# Designing a minibinder for a Verrucomicrobiota L,D-transpeptidase

This site on an L,D-transpeptidase from Verrucomicrobiota is mostly loop, with acidic and basic side chains scattered among aromatic rings and exposed backbone. A binder has to cover that mixed surface while compensating the polar groups it takes away from water.

Target sequence: MEKLSPRRREANKKAQPPSPRALVVNVGTQTLRVIEGRKTVATFSVSTSKFGLGNKEGSLKTPTGRFRIARKIGGTAPLWTIFRARKNTGRRAKPGGKDDLVLTRILTLDGLEKSNANSLARYIYIHGTNQEHLIGRPASHGCVRLRNLDMAKLYRLVRKGSLVRIVPPVSRPR

Starting binder, 67 residues: MKRKVRRLIRRYDRLLREGNLSPEELKAIAKTSPKKADAAESGEDRVAFLRVYHLHWQEYERKKAAQ

Co-folded model of the target and the binder:
């Protein structure tokens, strides 16, 4: 059996992909961080559910725990593109309004815990929104929403299978 | 809101108010609603189906707990 030479070992090291990126959604701060190893490479403001946190069917709450990104949808679409049934409609939204539209990109979330395994069936996404003025506050019907430019940036930073954690606000110890 | 969607939402609201839906019927209405919301042609219709989802699942759980 031939041993690897120092030159081949260095070349293999240089050819190694960067550390996988993971997402942390902090509901208490309404932020999403992109983590690579121990380093935060980006931080975005988000809007999670106005109904709070929970995994129950029908609750319209943002689920918590561990997930993976199951699908990435919309990578070639213009910003503000409206999606219906995860398909590009060819139309772009205008800012504002009372509608809760799915814009720009979609990351679907597959729950990795028994308690949140229904998240795909609940249609829980990370996506862009027409209601950018509400980003920073809980205002969705369950999904994690970003400003459209931020959503496009996030989309390029992650892969199918990237880990996502959605963490509740920190309770104060007594 | 589309006329067809408005009629369907009104029908679901009436059936829920009347209280005669079985747990199986409530579950069926609730389970199909997220897909209808995701495919909705307007944000208004999307929110309407999410409300159907919430209310019918809530009633399903209430009736199930009463069994």
């Amino acid at each position: 059996m031939e041993k690897l030479s120092p030159r081949r070992r260095e070349a293999n090291k240089k050819a190694q992909p960067p550390s996988p990126r993971a997402l942390v959604v902090n509901v208490g701060t309404q932020t999403l961080r992109v983590i690579e190893g121990r380093k935060t490479v980006a931080t975005f403001s988000v809007s999670t559910s106005k109904f709070g946190l929970g995994n129950k069917e029908g609750s319209l709450k943002t689920p918590t725990g561990r997930f993976r990104i199951a699908r990435k949808i919309g990578g070639t679409a213009p910003l503000w593109t409206i999606f219906r049934a995860r398909k590009n409609t060819g139309r772009r939204a205008k800012p504002g309004g009372k509608d809760d539209l799915v814009l720009t990109r979609i990351l679907t979330l597959d729950g990795l815990e028994k308690s949140n395994a229904n998240s795909l069936a609940r249609y829980i996404y990370i996506h862009g929104t027409n209601q950018e003025h509400l980003i920073g506050r809980p205002a969705s019907h369950g999904c994690v929403r970003l400003r459209n430019l931020d959503m496009a940036k996030l989309y390029r930073l992650v892969r199918k299978g990237s880990l996502v954690r959605i963490v509740p606000p920190v309770s104060r110890p007594r | 809101m589309k006329r067809k969607v408005r009629r369907l939402i009104r029908r679901y609201d009436r059936l829920l108010r009347e209280g005669n839906l079985s747990p199986e019927e409530l579950k069926a209405i609730a389970k199909t609603s997220p897909k209808k919301a995701d495919a909705a042609e307007s944000g208004e219709d999307r929110v309407a189906f999410l409300r159907v989802y919430h209310l019918h699942w809530q009633e399903y759980e209430r009736k199930k707990a009463a069994q």

All structures and outcomes here come from computation, and experiments might tell a different story. Each round makes swaps in the binder and compares the result with the parent, the best design so far.

At the start, the binder's second helix lies against target Y123, with binder D38 reaching target A85, R86 and Y125. Its third helix covers target E57, G58, L60 and H141.

## Round 1: K31D/P34E/D38E/L50Q

Q: What follows from three acidic swaps in helix 2 and a glutamine in helix 3?

A: Predicted affinity is far lower, and the parent stays. In the parent, K31 pairs with target E57, P34 and D38 rest on target Y123, and L50 covers target L60 and H141. Aspartate at 31 might repel E57, but the variant has no reliable pose and no swap can be singled out.

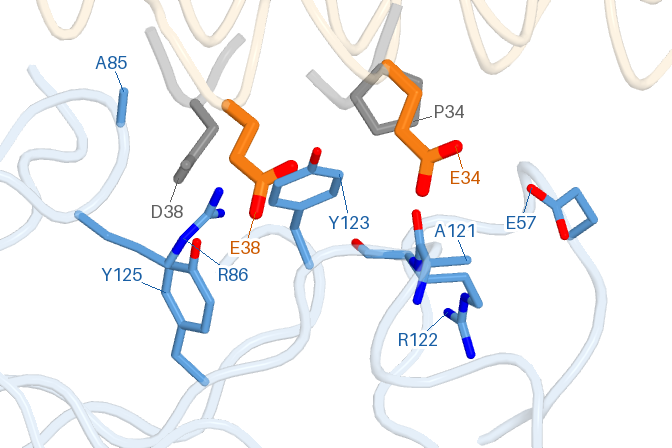
D38E and P34E laid onto the parent's pose near target R86, Y123 and Y125, with old side chains gray, new ones orange and target residues blue. Throughout, dashed lines are the polar contacts of just the one model drawn; the text counts only contacts that most of the models share.

## Round 2: P34H

Q: How does histidine compare with proline in helix 2?

A: It ranks better and becomes the parent. Proline lies against target Y123 alone, whereas histidine also leans on target R122 and hydrogen-bonds to its backbone. This wider reach seems to outweigh the contacts lost between binder K35 and target Y123, binder D38 and the Y125 ring, and binder E41 and target R84 (a backbone hydrogen bond).

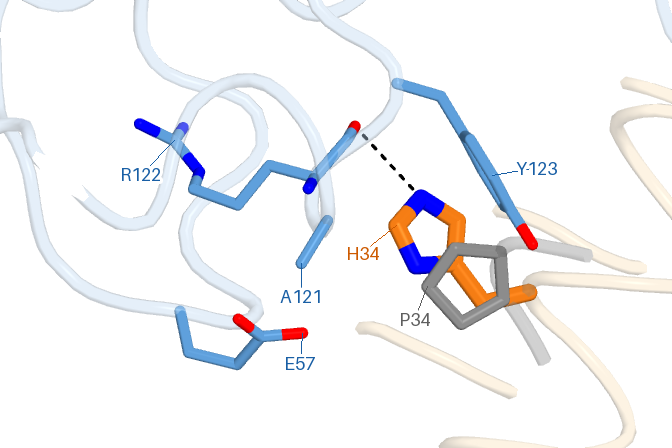
P34H with target A121, R122 and Y123.

## Round 3: L50E

Q: What does glutamate do at this helix 3 position?

A: The swap is predicted to be severely damaging and is dropped. Leucine nestles against target L60 and H141, while the variant cannot be placed with confidence. Burying a carboxylate against that patch is probably costly.

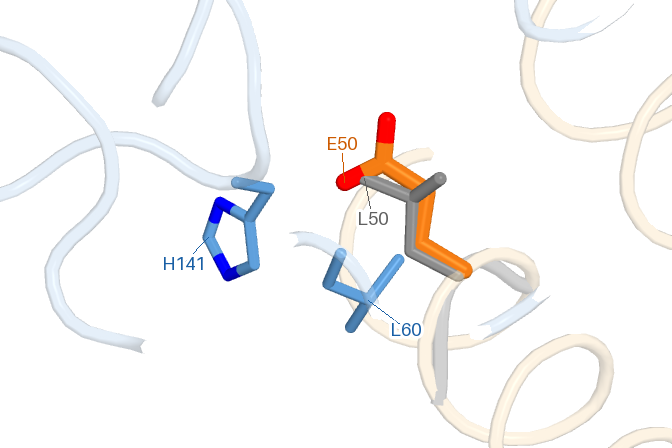
L50E laid onto the parent's pose beside target L60 and H141.

## Round 4: A40F/R46K/V47F/L50R

Q: How do phenylalanines in the loop and helix 3 fare alongside two basic swaps?

A: They come out far behind in the prediction, with no dependable pose. In the parent, A40 grazes target R84, R46 pairs with target D100, and V47 and L50 cover target H141. Crowding around H141 is one possible, unisolated cause.

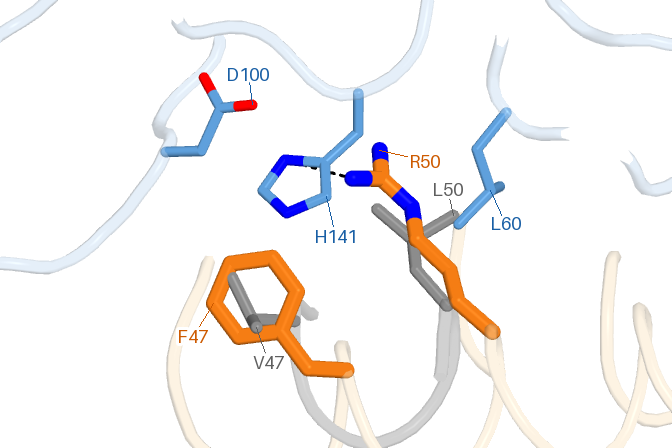
L50R and V47F with target L60, D100 and H141.

## Round 5: A39G

Q: What happens when this helix 2 alanine loses its methyl group?

A: The swap is predicted to be tolerated, and the parent stays. Alanine only brushes target R84 and A85. Glycine makes a backbone hydrogen bond to R84, a gain perhaps offset by its low helix propensity.

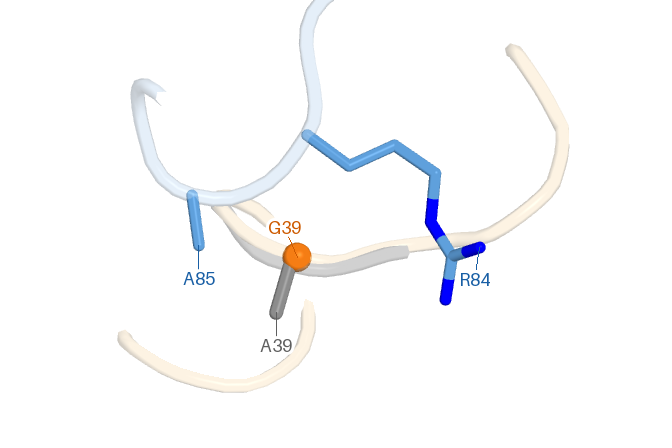
A39G with target R84 and A85.

## Round 6: A39E/E41L/E44D/R46G

Q: What comes of changing the loop between helices 2 and 3 and its flanks?

A: The variant ranks far worse. Binder E39 is as peripheral as alanine. L41 still lies against target R84 and adds a backbone hydrogen bond, but loses glutamate's salt bridge, while G46 gives up the bridge to target D100. Binder D44 gains a backbone hydrogen bond to target D99 yet brings like charges together. These electrostatic costs plausibly outweigh the gains, which include binder D38 settling against target A85.

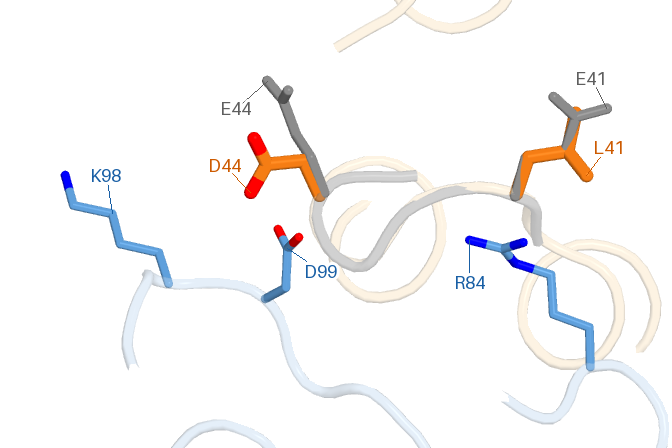
E41L and E44D with target R84, K98 and D99.

## Round 7: H34F/D38Q/E41D/L50V

Q: What is the effect of phenylalanine and glutamine in helix 2, with shorter side chains in the loop and helix 3?

A: Predicted affinity is much lower, and no convincing pose emerges. Phenylalanine cannot supply histidine's hydrogen bond to target R122, and glutamine lacks the charge that D38 offers target R86. The shorter side chains may fall short of target R84 and L60. Any of these could contribute.

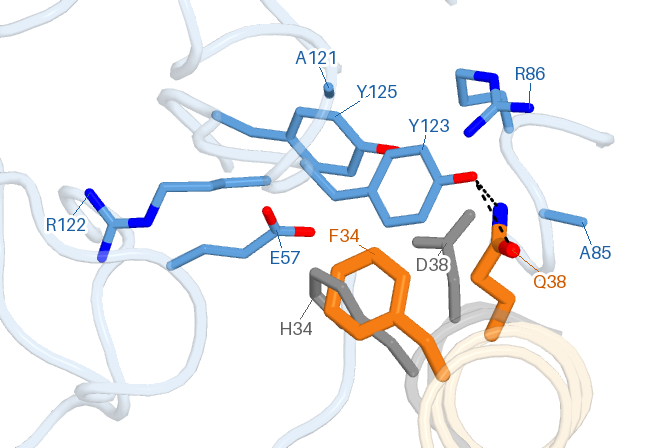
D38Q and H34F with target R86, R122, Y123 and Y125.

## Round 8: K35E

Q: How does this charge reversal in helix 2 fare?

A: It comes out level in the prediction and is not kept. Lysine skims target Y123, whereas glutamate settles against it, and binder D38 regains contact with the target Y125 ring. The added packing brings no clear benefit.

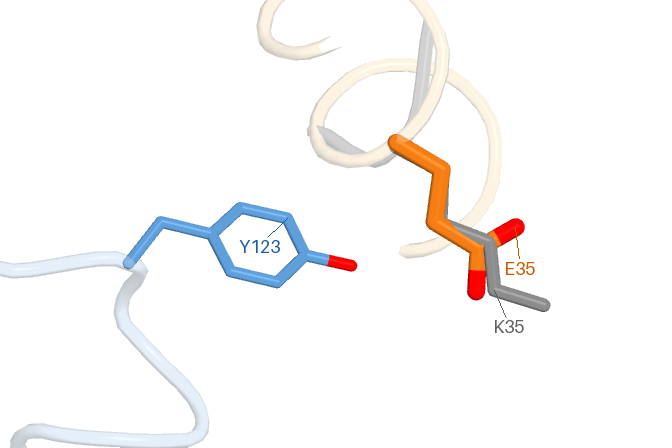
K35E with target Y123.

## Round 9: D38K/A39S/E44Q/R46L

Q: What results from these swaps at the end of helix 2 and the start of helix 3?

A: The set is predicted to be very damaging, and its pose is uncertain. Binder A39 and E44 make only glancing contacts, so the likelier causes are lysine replacing the partner of target R86 and leucine removing the bridge to target D100.

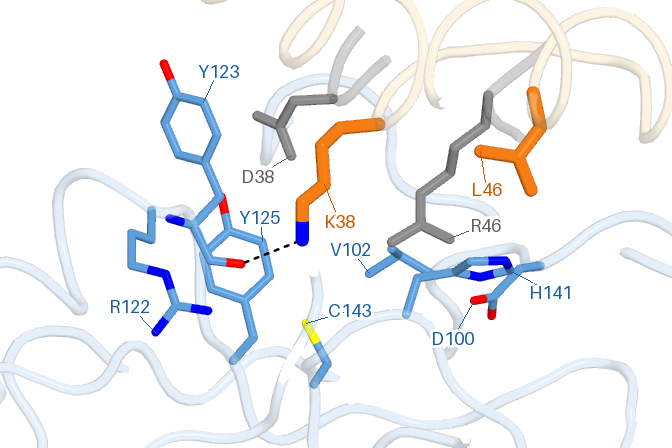
D38K and R46L with target D100, Y123, Y125 and H141.

## Round 10: K31I/K35E/R46Y/Y53E

Q: How does the binder respond to these swaps in helices 2 and 3?

A: It ranks far worse and lacks a trustworthy pose. K31 has no steady contact in this parent, and K35E alone is neutral. R46Y removes the charge facing target D100. Y53E replaces a ring that covers target E57, G58 and L60, and hydrogen-bonds to E57 and the G58 backbone, with an acid that E57 may repel.

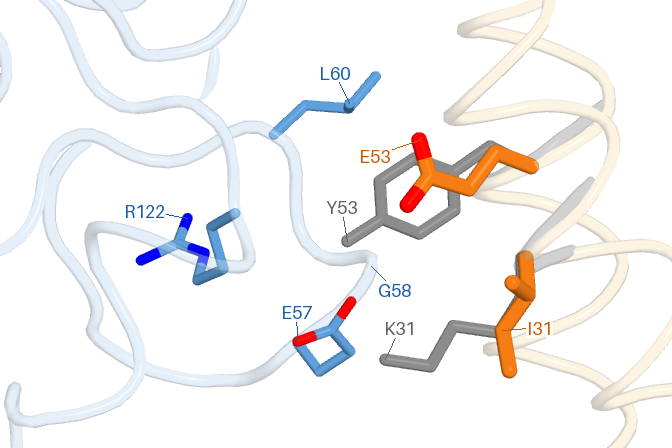
Y53E and K31I laid onto the parent's pose near target E57, G58, L60 and R122.

## Round 11: K35L/D38W/G43Y/H54L

Q: What do more hydrophobic side chains in both helices bring?

A: The variant comes out far behind in the prediction, with no reliable placement. Binder K35 and G43 only skirt the target. Tryptophan cannot reproduce the salt bridge from D38 to target R86, nor can leucine's side chain hydrogen-bond to the target G58 backbone as H54 does. Their separate costs are unknown.

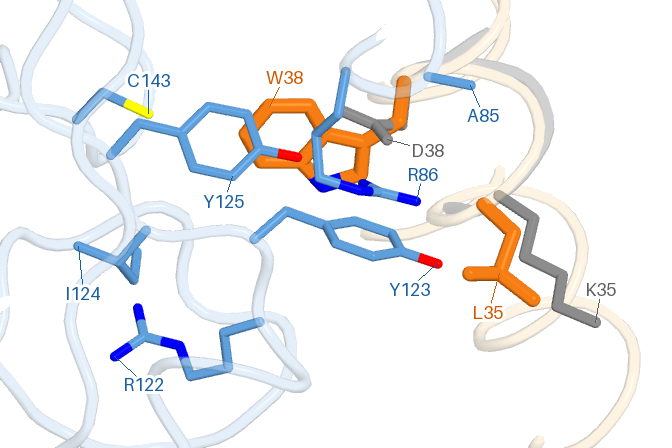
D38W and K35L laid onto the parent's pose near target R86, Y123 and Y125.

## Round 12: S22T

Q: What does an extra methyl group do in this loop?

A: Predicted affinity is essentially unchanged, so the parent remains. Neither serine nor threonine makes steady contact with the target.

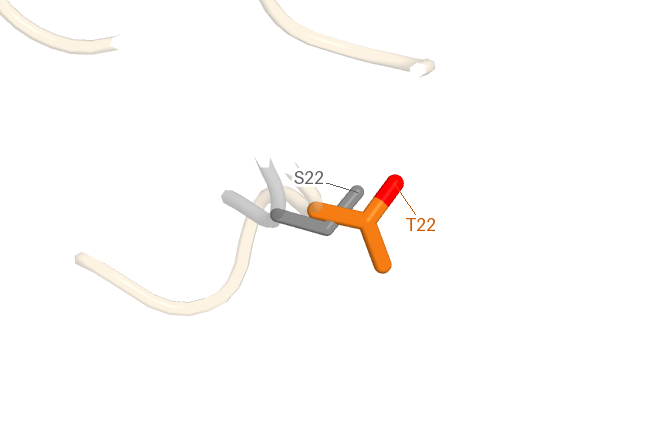
S22T, with no target residue near enough to draw.

## Round 13: L50R

Q: How does arginine alone fare at this helix 3 position?

A: It ranks far worse. Arginine forms a salt bridge with target D100 and both touches and hydrogen-bonds to target H141, but loses leucine's contact with target L60. Since glutamate also fares badly here, a nonpolar fit appears to matter more than added polar bonds.

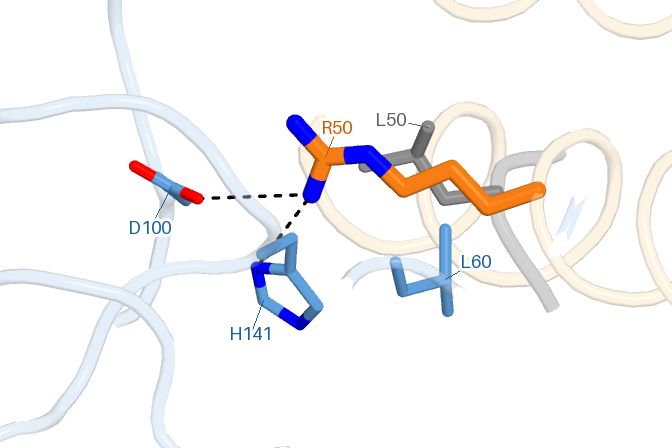
L50R with target L60, D100 and H141.

## Round 14: D38E/A39G/E41D/R46Y

Q: What follows from resizing two acids in helix 2 and the loop, together with glycine and tyrosine swaps?

A: Predicted affinity is far lower, and the pose is unresolved. Both acids keep their charge, but altered reach may disturb their pairing with target R86 and R84. The loss of arginine's bridge to target D100 could also matter, while A39G alone is neutral.

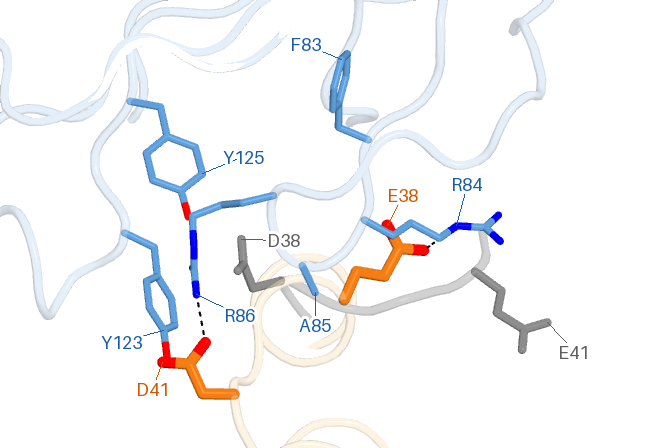
D38E and E41D with target R84, R86, Y123 and Y125.

## Round 15: S42T

Q: How does threonine compare with serine in the loop before helix 3?

A: The two rank about the same, and serine stays. Each only grazes target D99 and L101, so the methyl group seems to find little to grip.

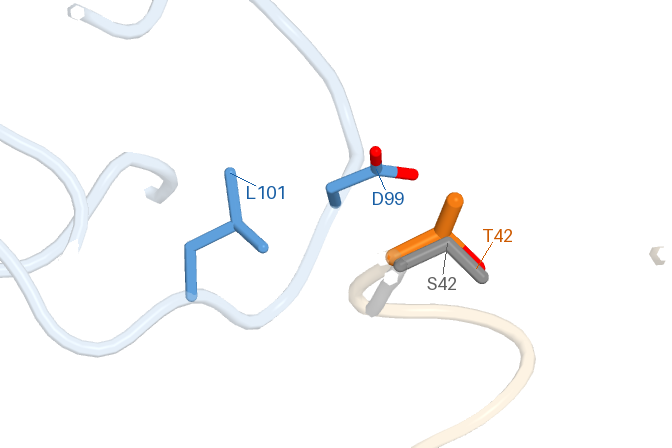
S42T with target D99 and L101.

## Round 16: K31R/H34R/D38W/H54V

Q: What comes of two arginines and a tryptophan in helix 2, plus valine in helix 3?

A: The combination is predicted to be strongly damaging. Both arginines pair with target E57, and binder R34 keeps contact with target Y123 while moving its hydrogen bond from the R122 backbone to that of A121. Binder W38 retains the backbone bond to target A85 and spreads over V102, Y123, Y125 and C143, but loses aspartate's bonds to R86 and Y125. Binder V54 still touches target L60 without bonding to G58, and binder Y53 loses its hydrogen bond to E57. The new contacts apparently cannot replace the old polar network.

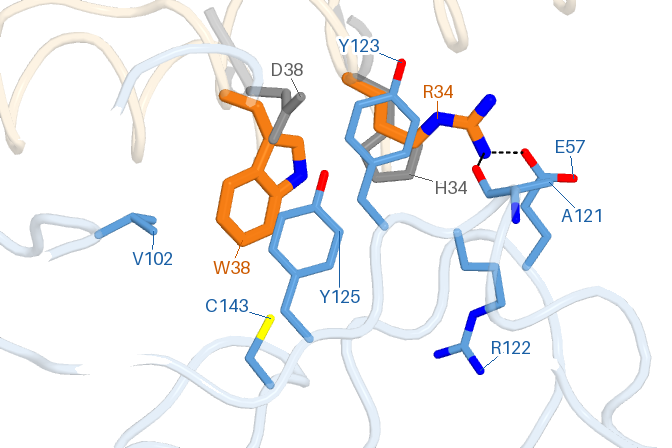
D38W and H34R with target E57, V102, Y123, Y125 and C143.

## Round 17: A28K/H34L/K35E/A39G

Q: How do these swaps along helix 2 fare together?

A: They come out ahead in the prediction and are all kept. Binder L34 lies against target R122 and Y123 without histidine's hydrogen bond, and binder E35, unlike the glancing lysine, rests on and hydrogen-bonds to Y123. Binder G39 brushes target R84 and A85 as alanine does, and position 28 remains out of steady contact. A better fit around Y123 is plausible, but K35E and A39G are each neutral alone, and the credit cannot be assigned.

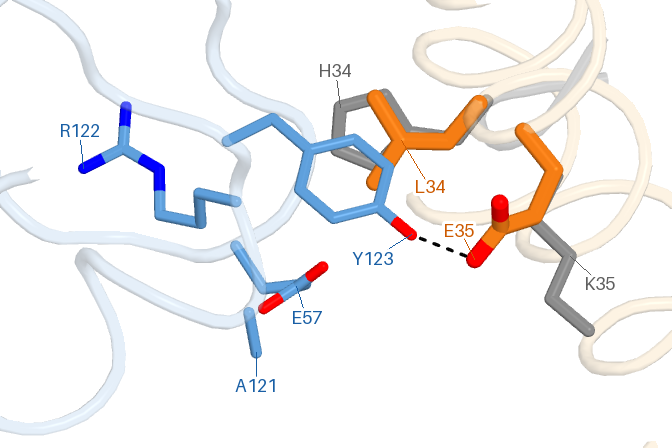
H34L and K35E with target R122 and Y123.

## The resulting design

The round 17 variant is the overall best. It carries A28K/P34L/K35E/A39G relative to the start, ranks far better than that design, and has a confidently predicted interface.

Final binder: MKRKVRRLIRRYDRLLREGNLSPEELKKIAKTSLEKADGAESGEDRVAFLRVYHLHWQEYERKKAAQ

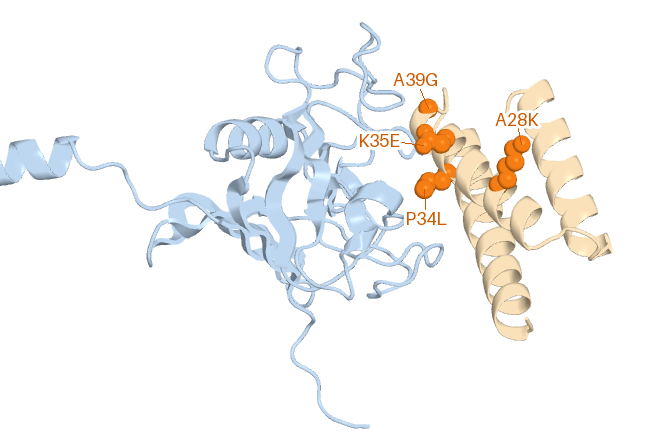
The final complex, with the target pale blue, the binder pale orange and side chains that differ from the start as orange spheres.

## What this target wants

The predictions favor a nonpolar residue at binder position 50, with leucine covering target L60 and H141 and binder V47 alongside. Avoid charge at 50, as glutamate and arginine are each predicted to be very damaging alone.

At binder position 34, they favor a side chain that lies against both target R122 and Y123, such as histidine or, in its tested combination, leucine. Binder E35 adds contact with Y123, while the conservative swaps at 22 and 42 make little difference.

The modelled interface also rests on binder D38 bonding to target A85, R86 and Y125, and on binder E41 and K31 pairing with target R84 and E57. Binder Y53, H54 and W57 supply rings and hydrogen bonds along the target loop from E57 to L60. Keeping these residues is the cautious choice, although they are changed only in groups or, for W57, never. The same caution applies to binder R46, even though it has no steady contact in the final model. Overall, the predictions favor refining the fit around target Y123 while preserving this polar network.